# Editing a minibinder against a TonB C-terminal domain-containing protein

A tyrosine, followed by a pair of serines, sits on a loop of our target, a TonB C-terminal domain-containing protein from a Pseudomonadota bacterium. Its ring offers a surface to pack against, and its hydroxyl can make hydrogen bonds.

Target sequence: MGILLLLSACGTEAKNFCPKEGCKPDRIKREQCAAPGVGDFHELNIKLAEAIPSQLAVEINGVRRLDECKEAIPGAPYVSVQRTSGNRILVRVDHGGAYSSLPTEVAVKVIKESACVSRAEPEVMFERAAIALSFQSEASSNSACPARQAARVNLQ

The starting 92-residue minibinder, our first lead: KIVLKYDPLGSPLKEIKKLAEYVGTYAAYHIVILVYNTMDYKVAKNEKMAKKIIKDVVLLMEDIGLSKEDIEAAKEALEKGDKELVFDPELN

The two are predicted to dock like this:
Amino acid sequence: MGILLLLSACGTEAKNFCPKEGCKPDRIKREQCAAPGVGDFHELNIKLAEAIPSQLAVEINGVRRLDECKEAIPGAPYVSVQRTSGNRILVRVDHGGAYSSLPTEVAVKVIKESACVSRAEPEVMFERAAIALSFQSEASSNSACPARQAARVNLQ
Amino acid sequence: KIVLKYDPLGSPLKEIKKLAEYVGTYAAYHIVILVYNTMDYKVAKNEKMAKKIIKDVVLLMEDIGLSKEDIEAAKEALEKGDKELVFDPELN
């Protein structure tokens, strides 16, 4: 069951967004915009010094957010990793769009996970602290949604 | 009662679905993202960013009209770094 299927289910029927007087509903527009990849994000295009291993883990600001040796699904803030070539990964962290304070820097660590559950020591393949994030306004991937703040950094 | 659980390796999609039945998809999505971001920074011991995001989620919960009781309980749980937040639909 993929993220796309869940988003489709979440967008089918408007729930009562406003259980109390005075709330601000625009449920149809807001539901379209409550999806990964629509709102604010940062992404890190990381060139590794060697080929991408079959399994890896990623730490963002010292918190392990992806671990391909576990049955974890990349989570909030919708952290995802895409293999874009044999030695490049794209790490993306969604920040939503409403009410979100944006960071000015980030730290990342990419870890080779040899032989899952192995007693082998994890090997750090890439590590960078204090990566500056410069957010720029751009059109959302969904044209019905507000402009988003995006920061893109190339690392090697 | 609705219990949101933080698991840094888990999927927030289950939490979004549970909460969306109460507050709608837009609010649930953003509340859960802000809660997970808060907890990520708490685990990273970045109290400055955690405090900023706690303010963001409080503003969102106020804007959607959650009870003062739910808002204060969520704020206290996030400030303590609790891994579970509880919402009570009967208070709203």

Every structure and outcome here comes from computation, with nothing measured in an assay. Each trial edits the binder and is compared with the current lead.

## Trial 1: E21->F/V23->F/D56->I

Problem: In the binder's first helix, E21 has no steady target contact and V23 grazes target F17. In the third, D56 packs against target Y99, S100 and S101 and hydrogen-bonds to S101. What do hydrophobic replacements do?

Solution: The predicted effect is strongly negative, with no reliable pose. Isoleucine cannot make aspartate's side-chain hydrogen bonds, though either phenylalanine could also be responsible.

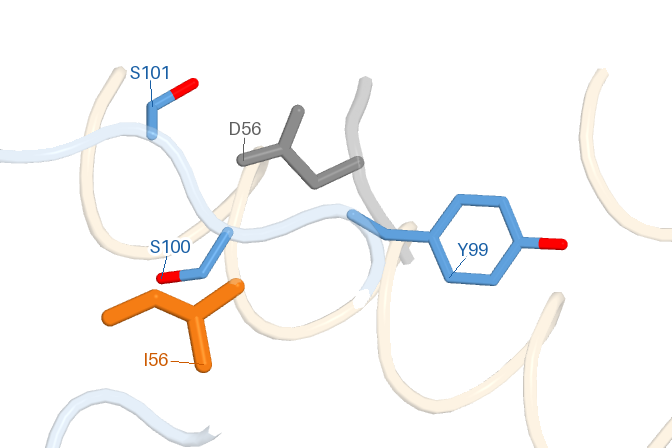
D56->I beside target Y99, S100 and S101, with the old side chain gray, the new one orange and the target blue. Only one of the repeated predictions is pictured each time, with dashes for its possible hydrogen bonds; the text goes by what most predictions agree on, which may be fewer bonds.

## Trial 2: L9->H/G10->A/D40->G

Problem: Binder loop residue L9 rests on target strand residues R64, R65 and L66, while G10 has no steady partner. D40, in the second helix, forms a salt bridge with target R65. How do these edits fare?

Solution: They are expected to hurt badly, and the binder cannot be placed confidently. Losing both leucine's packing and the salt bridge may loosen the hold on this strand.

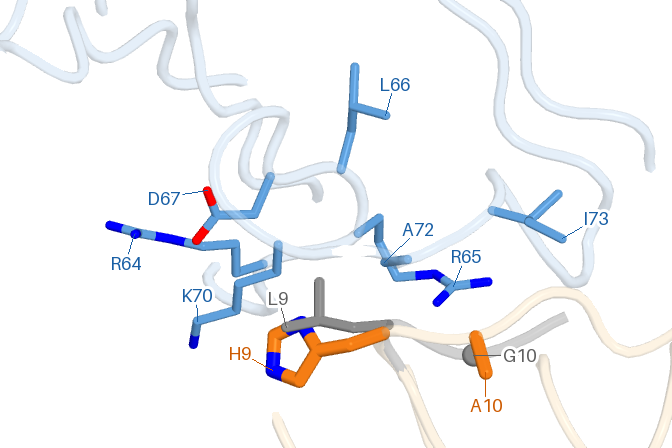
L9->H and G10->A near target R64, R65 and L66.

## Trial 3: L66->I

Problem: The binder's own L66, in a loop, brushes target K20. Does its isomer behave differently?

Solution: The swap is predicted to be tolerated, with essentially no change, and is not kept. I66 has no steady contact, and binder Y29 stops packing on target A35. Position 66 seems peripheral.

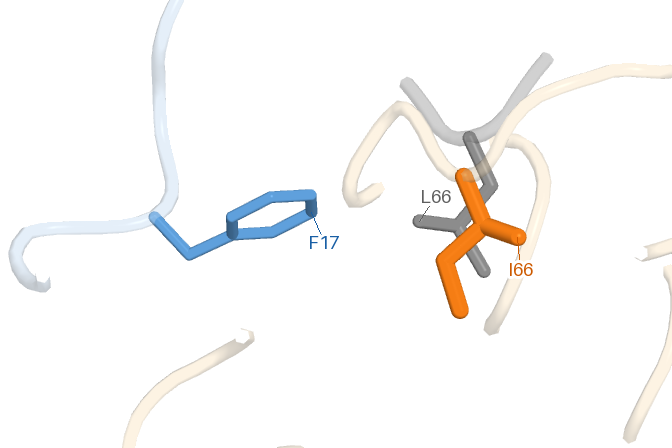
L66->I with target F17.

## Trial 4: P8->W/A20->Y/I64->D

Problem: The backbone of binder loop residue P8 hydrogen-bonds to target R65. A20, in the first helix, has no steady contact, and I64, in the third, leans on target F17. What about two aromatics and an acid?

Solution: This variant is predicted to bind far more weakly and has no dependable pose. Removing proline may reshape the loop, and aspartate is a poor partner for a phenyl ring, but the edits cannot be separated.

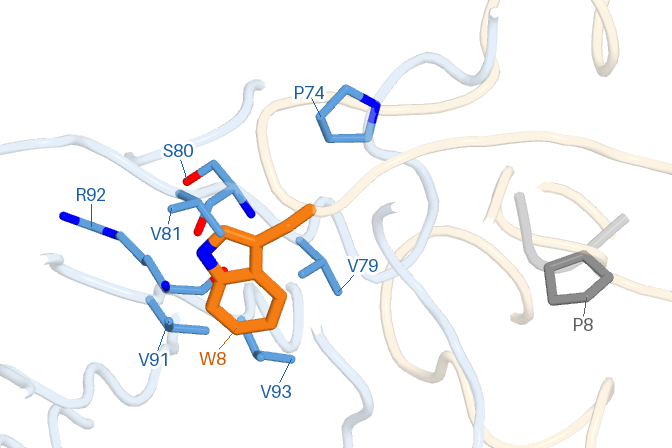
P8->W near target P74, V79 and S80.

## Trial 5: E21->T

Problem: Binder E21 has no lasting contact with the target. What happens with threonine there?

Solution: This lone edit is predicted to be very damaging, leaving no convincing pose. Contacts do not explain it. Glutamate may support the binder's own fold, so its loss could also have mattered in trial 1.

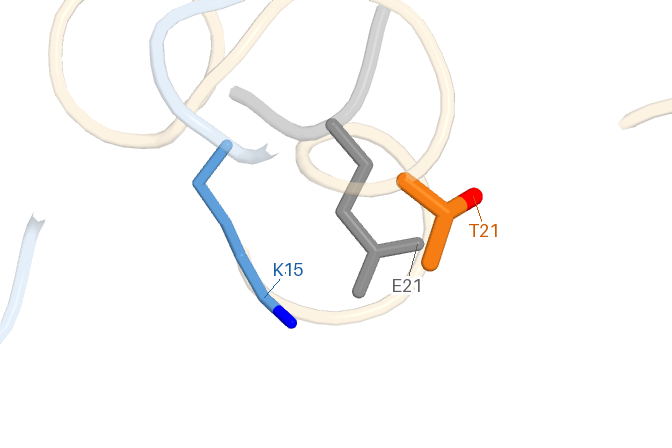
E21->T with target K15.

## Trial 6: E21->Y/D56->V/L59->V

Problem: Binder E21 is edited alongside D56, which bonds to target S101, and third-helix L59, which packs on target Y99. How do tyrosine and two valines compare?

Solution: They are expected to reduce affinity sharply, and the placement becomes uncertain. Valine lacks aspartate's polar group and leucine's reach, although losing E21 might be enough by itself.

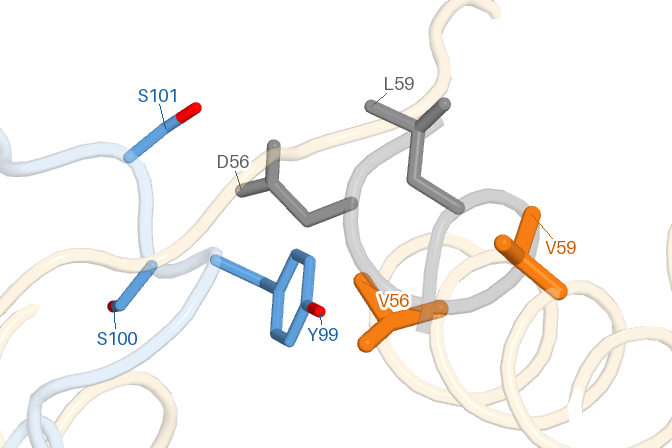
D56->V and L59->V beside target Y99, S100 and S101.

## Trial 7: Y26->E/Y29->V/H30->S

Problem: On the binder's second helix, Y26 touches target F17, R30 and A34. Y29 covers target A34 and A35 and hydrogen-bonds to the A35 backbone, while H30 meets target G96. Can smaller side chains serve?

Solution: A large negative effect is predicted. The binder shifts, and none of the new residues holds a steady contact. Broad rings probably suit this patch because alanine and glycine offer little side chain to grip.

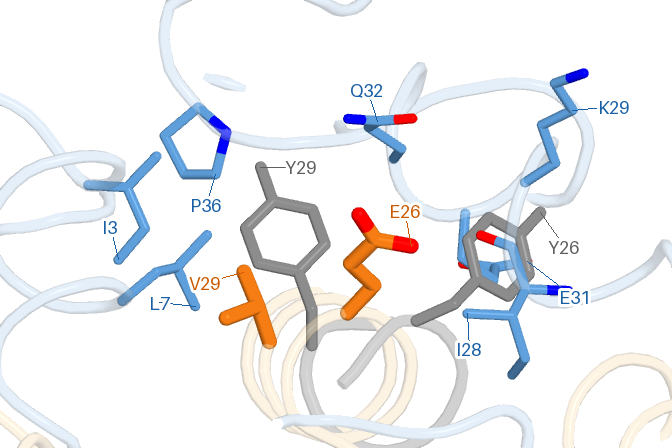
Y26->E and Y29->V with target K29, E31, Q32 and P36.

## Trial 8: Y6->V

Problem: Binder Y6, in the opening loop, only skims target V63. What does valine do here?

Solution: It is expected to hurt. V6 makes no steady contact, and binder L9 loses its packing on target L66. The tyrosine may help position the loop.

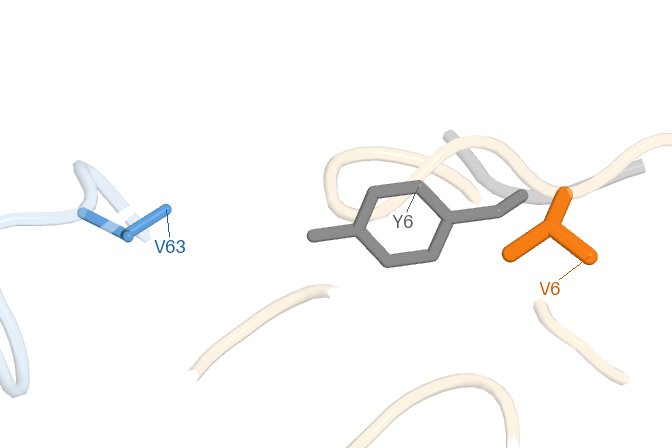
Y6->V with target V63.

## Trial 9: Y29->F/D40->N/L60->Q

Problem: Binder Y29 bonds to the target A35 backbone, D40 pairs with target R65, and third-helix L60 lies against target Y99. What follows from similar sizes with different polarity?

Solution: Much weaker binding is predicted, without a trustworthy pose. A hydroxyl, a charge and a hydrophobic side chain disappear together, and any could matter.

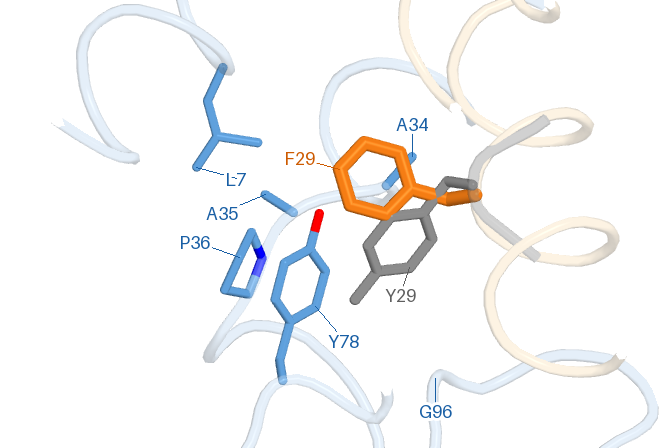
Y29->F near target A34, A35 and P36.

## Trial 10: Y36->F/D63->L/N92->Y

Problem: Binder Y36, in the second helix, grazes target R65. Third-helix D63 packs on and hydrogen-bonds to target Y99, and terminal N92 does likewise with target K20. How do less polar residues fare?

Solution: The predicted effect is negative. F36 packs on target Y78, and binder H30 gains a bond to the target G97 backbone. However, L63 keeps only the packing on Y99, Y92 has no steady partner, and binder L59 leaves Y99. The losses apparently outweigh the gains.

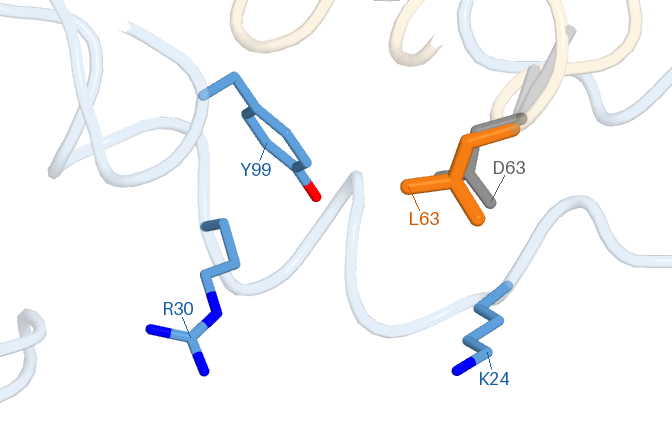
D63->L with target K24, R30 and Y99.

## Trial 11: I64->W

Problem: Binder I64, at the end of the third helix, packs against target F17. What does tryptophan do in its place?

Solution: It is expected to enhance affinity, and this design becomes the current lead. W64 hydrogen-bonds to the target F17 backbone and packs on target P19 and Y99, while binder Y29 gains target P77. The indole likely helps by combining a wide surface with a hydrogen-bond donor.

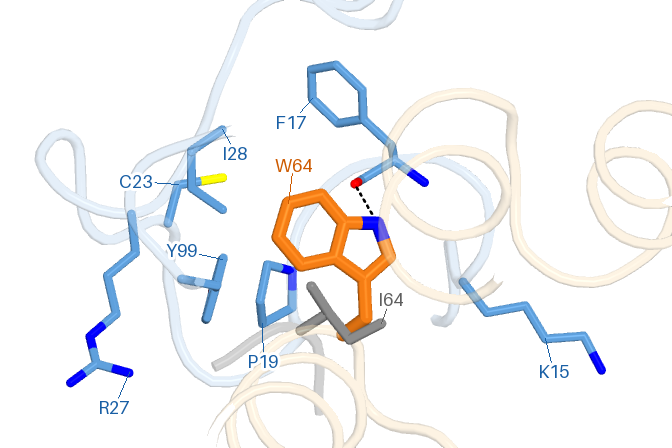
I64->W with target F17, P19 and Y99.

## Trial 12: Y6->Q/D40->I/Y41->F

Problem: In the current lead, Y6 brushes target V63 and R65, and second-helix Y41 brushes target N61 and P103. Binder D40 packs on V63, pairs with R65 and hydrogen-bonds to target Y78. What is the combined effect?

Solution: The set is predicted to be severely damaging, and no clear pose emerges. Isoleucine cannot replace D40's polar bonds, and losing Y6 was already unfavorable in trial 8.

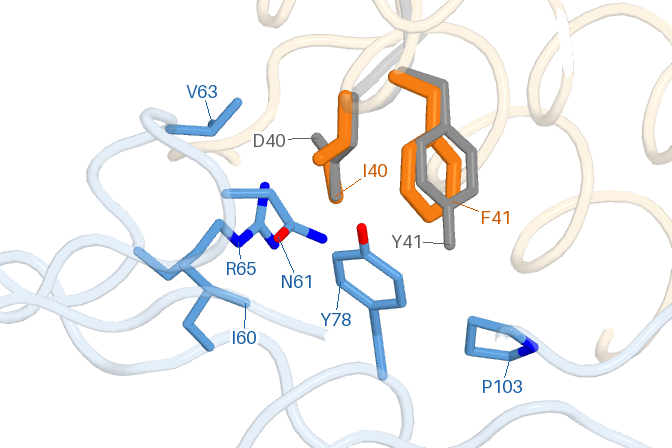
D40->I and Y41->F near target N61, V63, R65, Y78 and P103.

## Trial 13: Y6->F/Y29->F/L59->P

Problem: Binder Y6 lightly touches target V63 and R65, Y29 packs on target A35 and P77, and L59 meets target Y99. What about two phenylalanines and a proline?

Solution: Predicted affinity falls steeply, and the pose is unresolved. Proline may disrupt the third helix, though the missing hydroxyls could contribute.

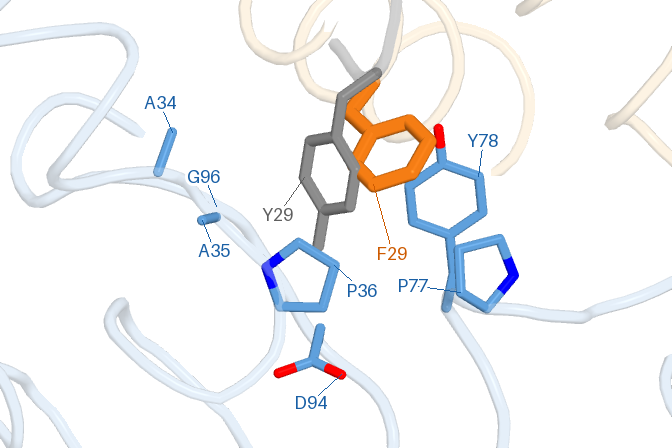
Y29->F with target A34, A35, P36 and P77.

## Trial 14: L13->V/Y29->V/D63->N

Problem: Binder L13, in the first helix, skims target A76. Y29 rests on target A35 and P77, and D63 bonds to target Y99. What happens with two valines and an amide?

Solution: The edits are expected to hurt greatly. The binder moves, V13 meets target I3, V29 only grazes target A34, and N63 only grazes target K24 and R30. Binder D40 gains packing on target R65, but P12 loses target Y78 and T25 loses its bonds to target E31. As in trial 7, removing the Y29 ring may help unseat the helix.

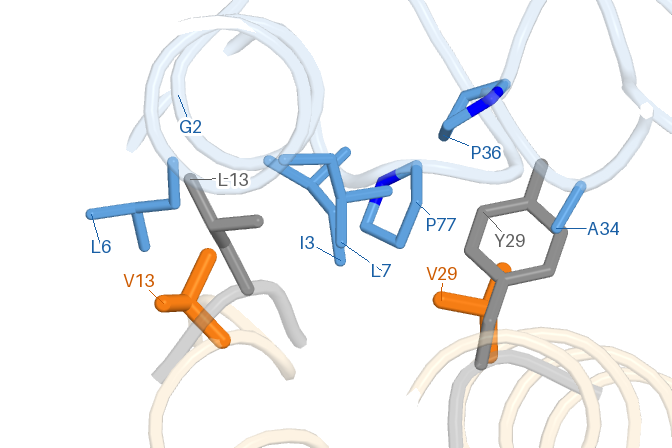
Y29->V and L13->V with target I3, A34, P36 and P77.

## Trial 15: N37->Q/A44->G/P89->R

Problem: On the binder's second helix, N37 hydrogen-bonds to target Y78 and A44 brushes target N61. Loop residue P89 has no steady contact. How does this combination compare?

Solution: It is predicted to be advantageous and becomes the current lead, retaining W64. Q37 bonds to target H95, G44 skims target N61 and V63, and R89 finds no steady partner. Binder D63 gains packing and a salt bridge with target K24. Glutamine's longer reach may help, but no edit is tested alone.

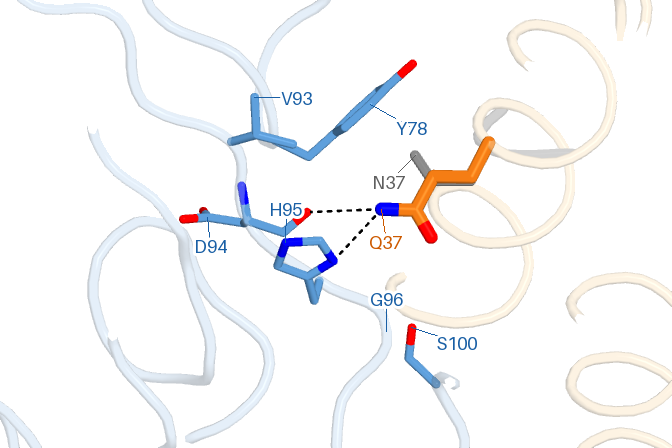
N37->Q with target Y78, H95 and G96.

## Trial 16: L9->N/G10->M/D56->E

Problem: Binder L9 lies along target R64 through D67, G10 grazes target P74 and A76, and D56 bonds to target S101. What do an amide, a methionine and a longer acid do?

Solution: Far weaker binding is predicted, with no reliable placement, so the current lead stays. Asparagine may pack poorly, methionine may strain the loop, or glutamate may overshoot S101.

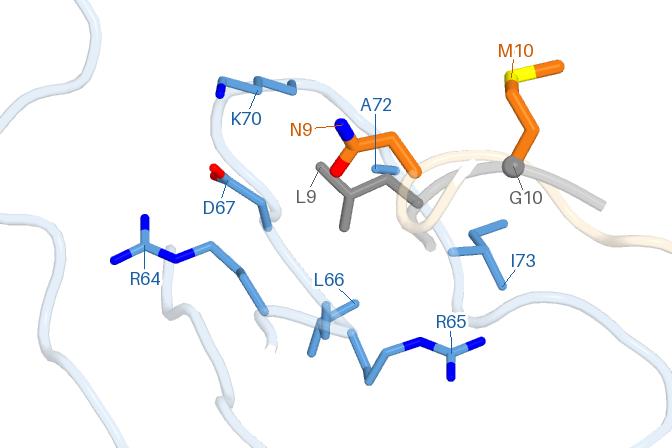
L9->N and G10->M near target R64, R65, L66 and D67.

## What this target wants

The best design comes from trial 15 and carries N37->Q/A44->G/I64->W/P89->R. It has a confidently modelled interface and is predicted to bind far more tightly than the start.

Final sequence: KIVLKYDPLGSPLKEIKKLAEYVGTYAAYHIVILVYQTMDYKVGKNEKMAKKIIKDVVLLMEDWGLSKEDIEAAKEALEKGDKELVFDRELN

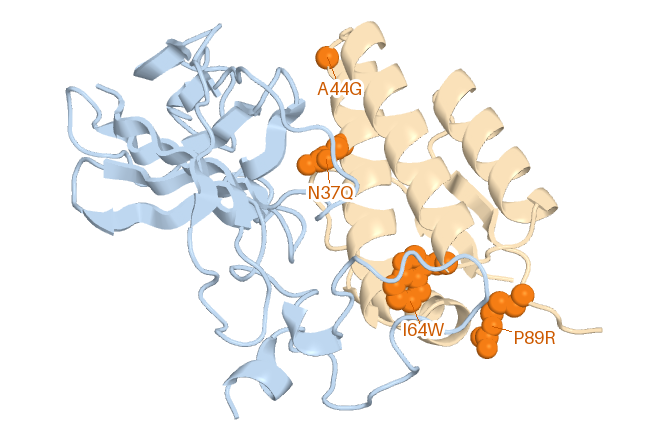
The final complex, with the target pale blue, the binder pale orange and side chains changed from the start as orange spheres.

Around target Y99, the predictions favor binder leucines at 59 and 60, with aspartate at 56 for target S101 and at 63 for Y99 and target K24. Tryptophan at 64 is the only gain traced to a single edit, and in the final model it packs on target C18.

Along the target's R65 strand, they favor binder P8 and L9 for backbone bonding and packing, plus an acid at 40. The second helix appears to need rings at 26, 29 and 30 over target A34, A35 and G96, with T25 bonding to target E31 and Q37 to target H95. Most of these preferences are inferred from contacts and grouped edits.

The predictions argue against stripping the interface acids, shrinking those rings or placing proline within the third helix. They also favor keeping binder Y6 and E21, whose single replacements are expected to hurt even though they have little or no contact with the target.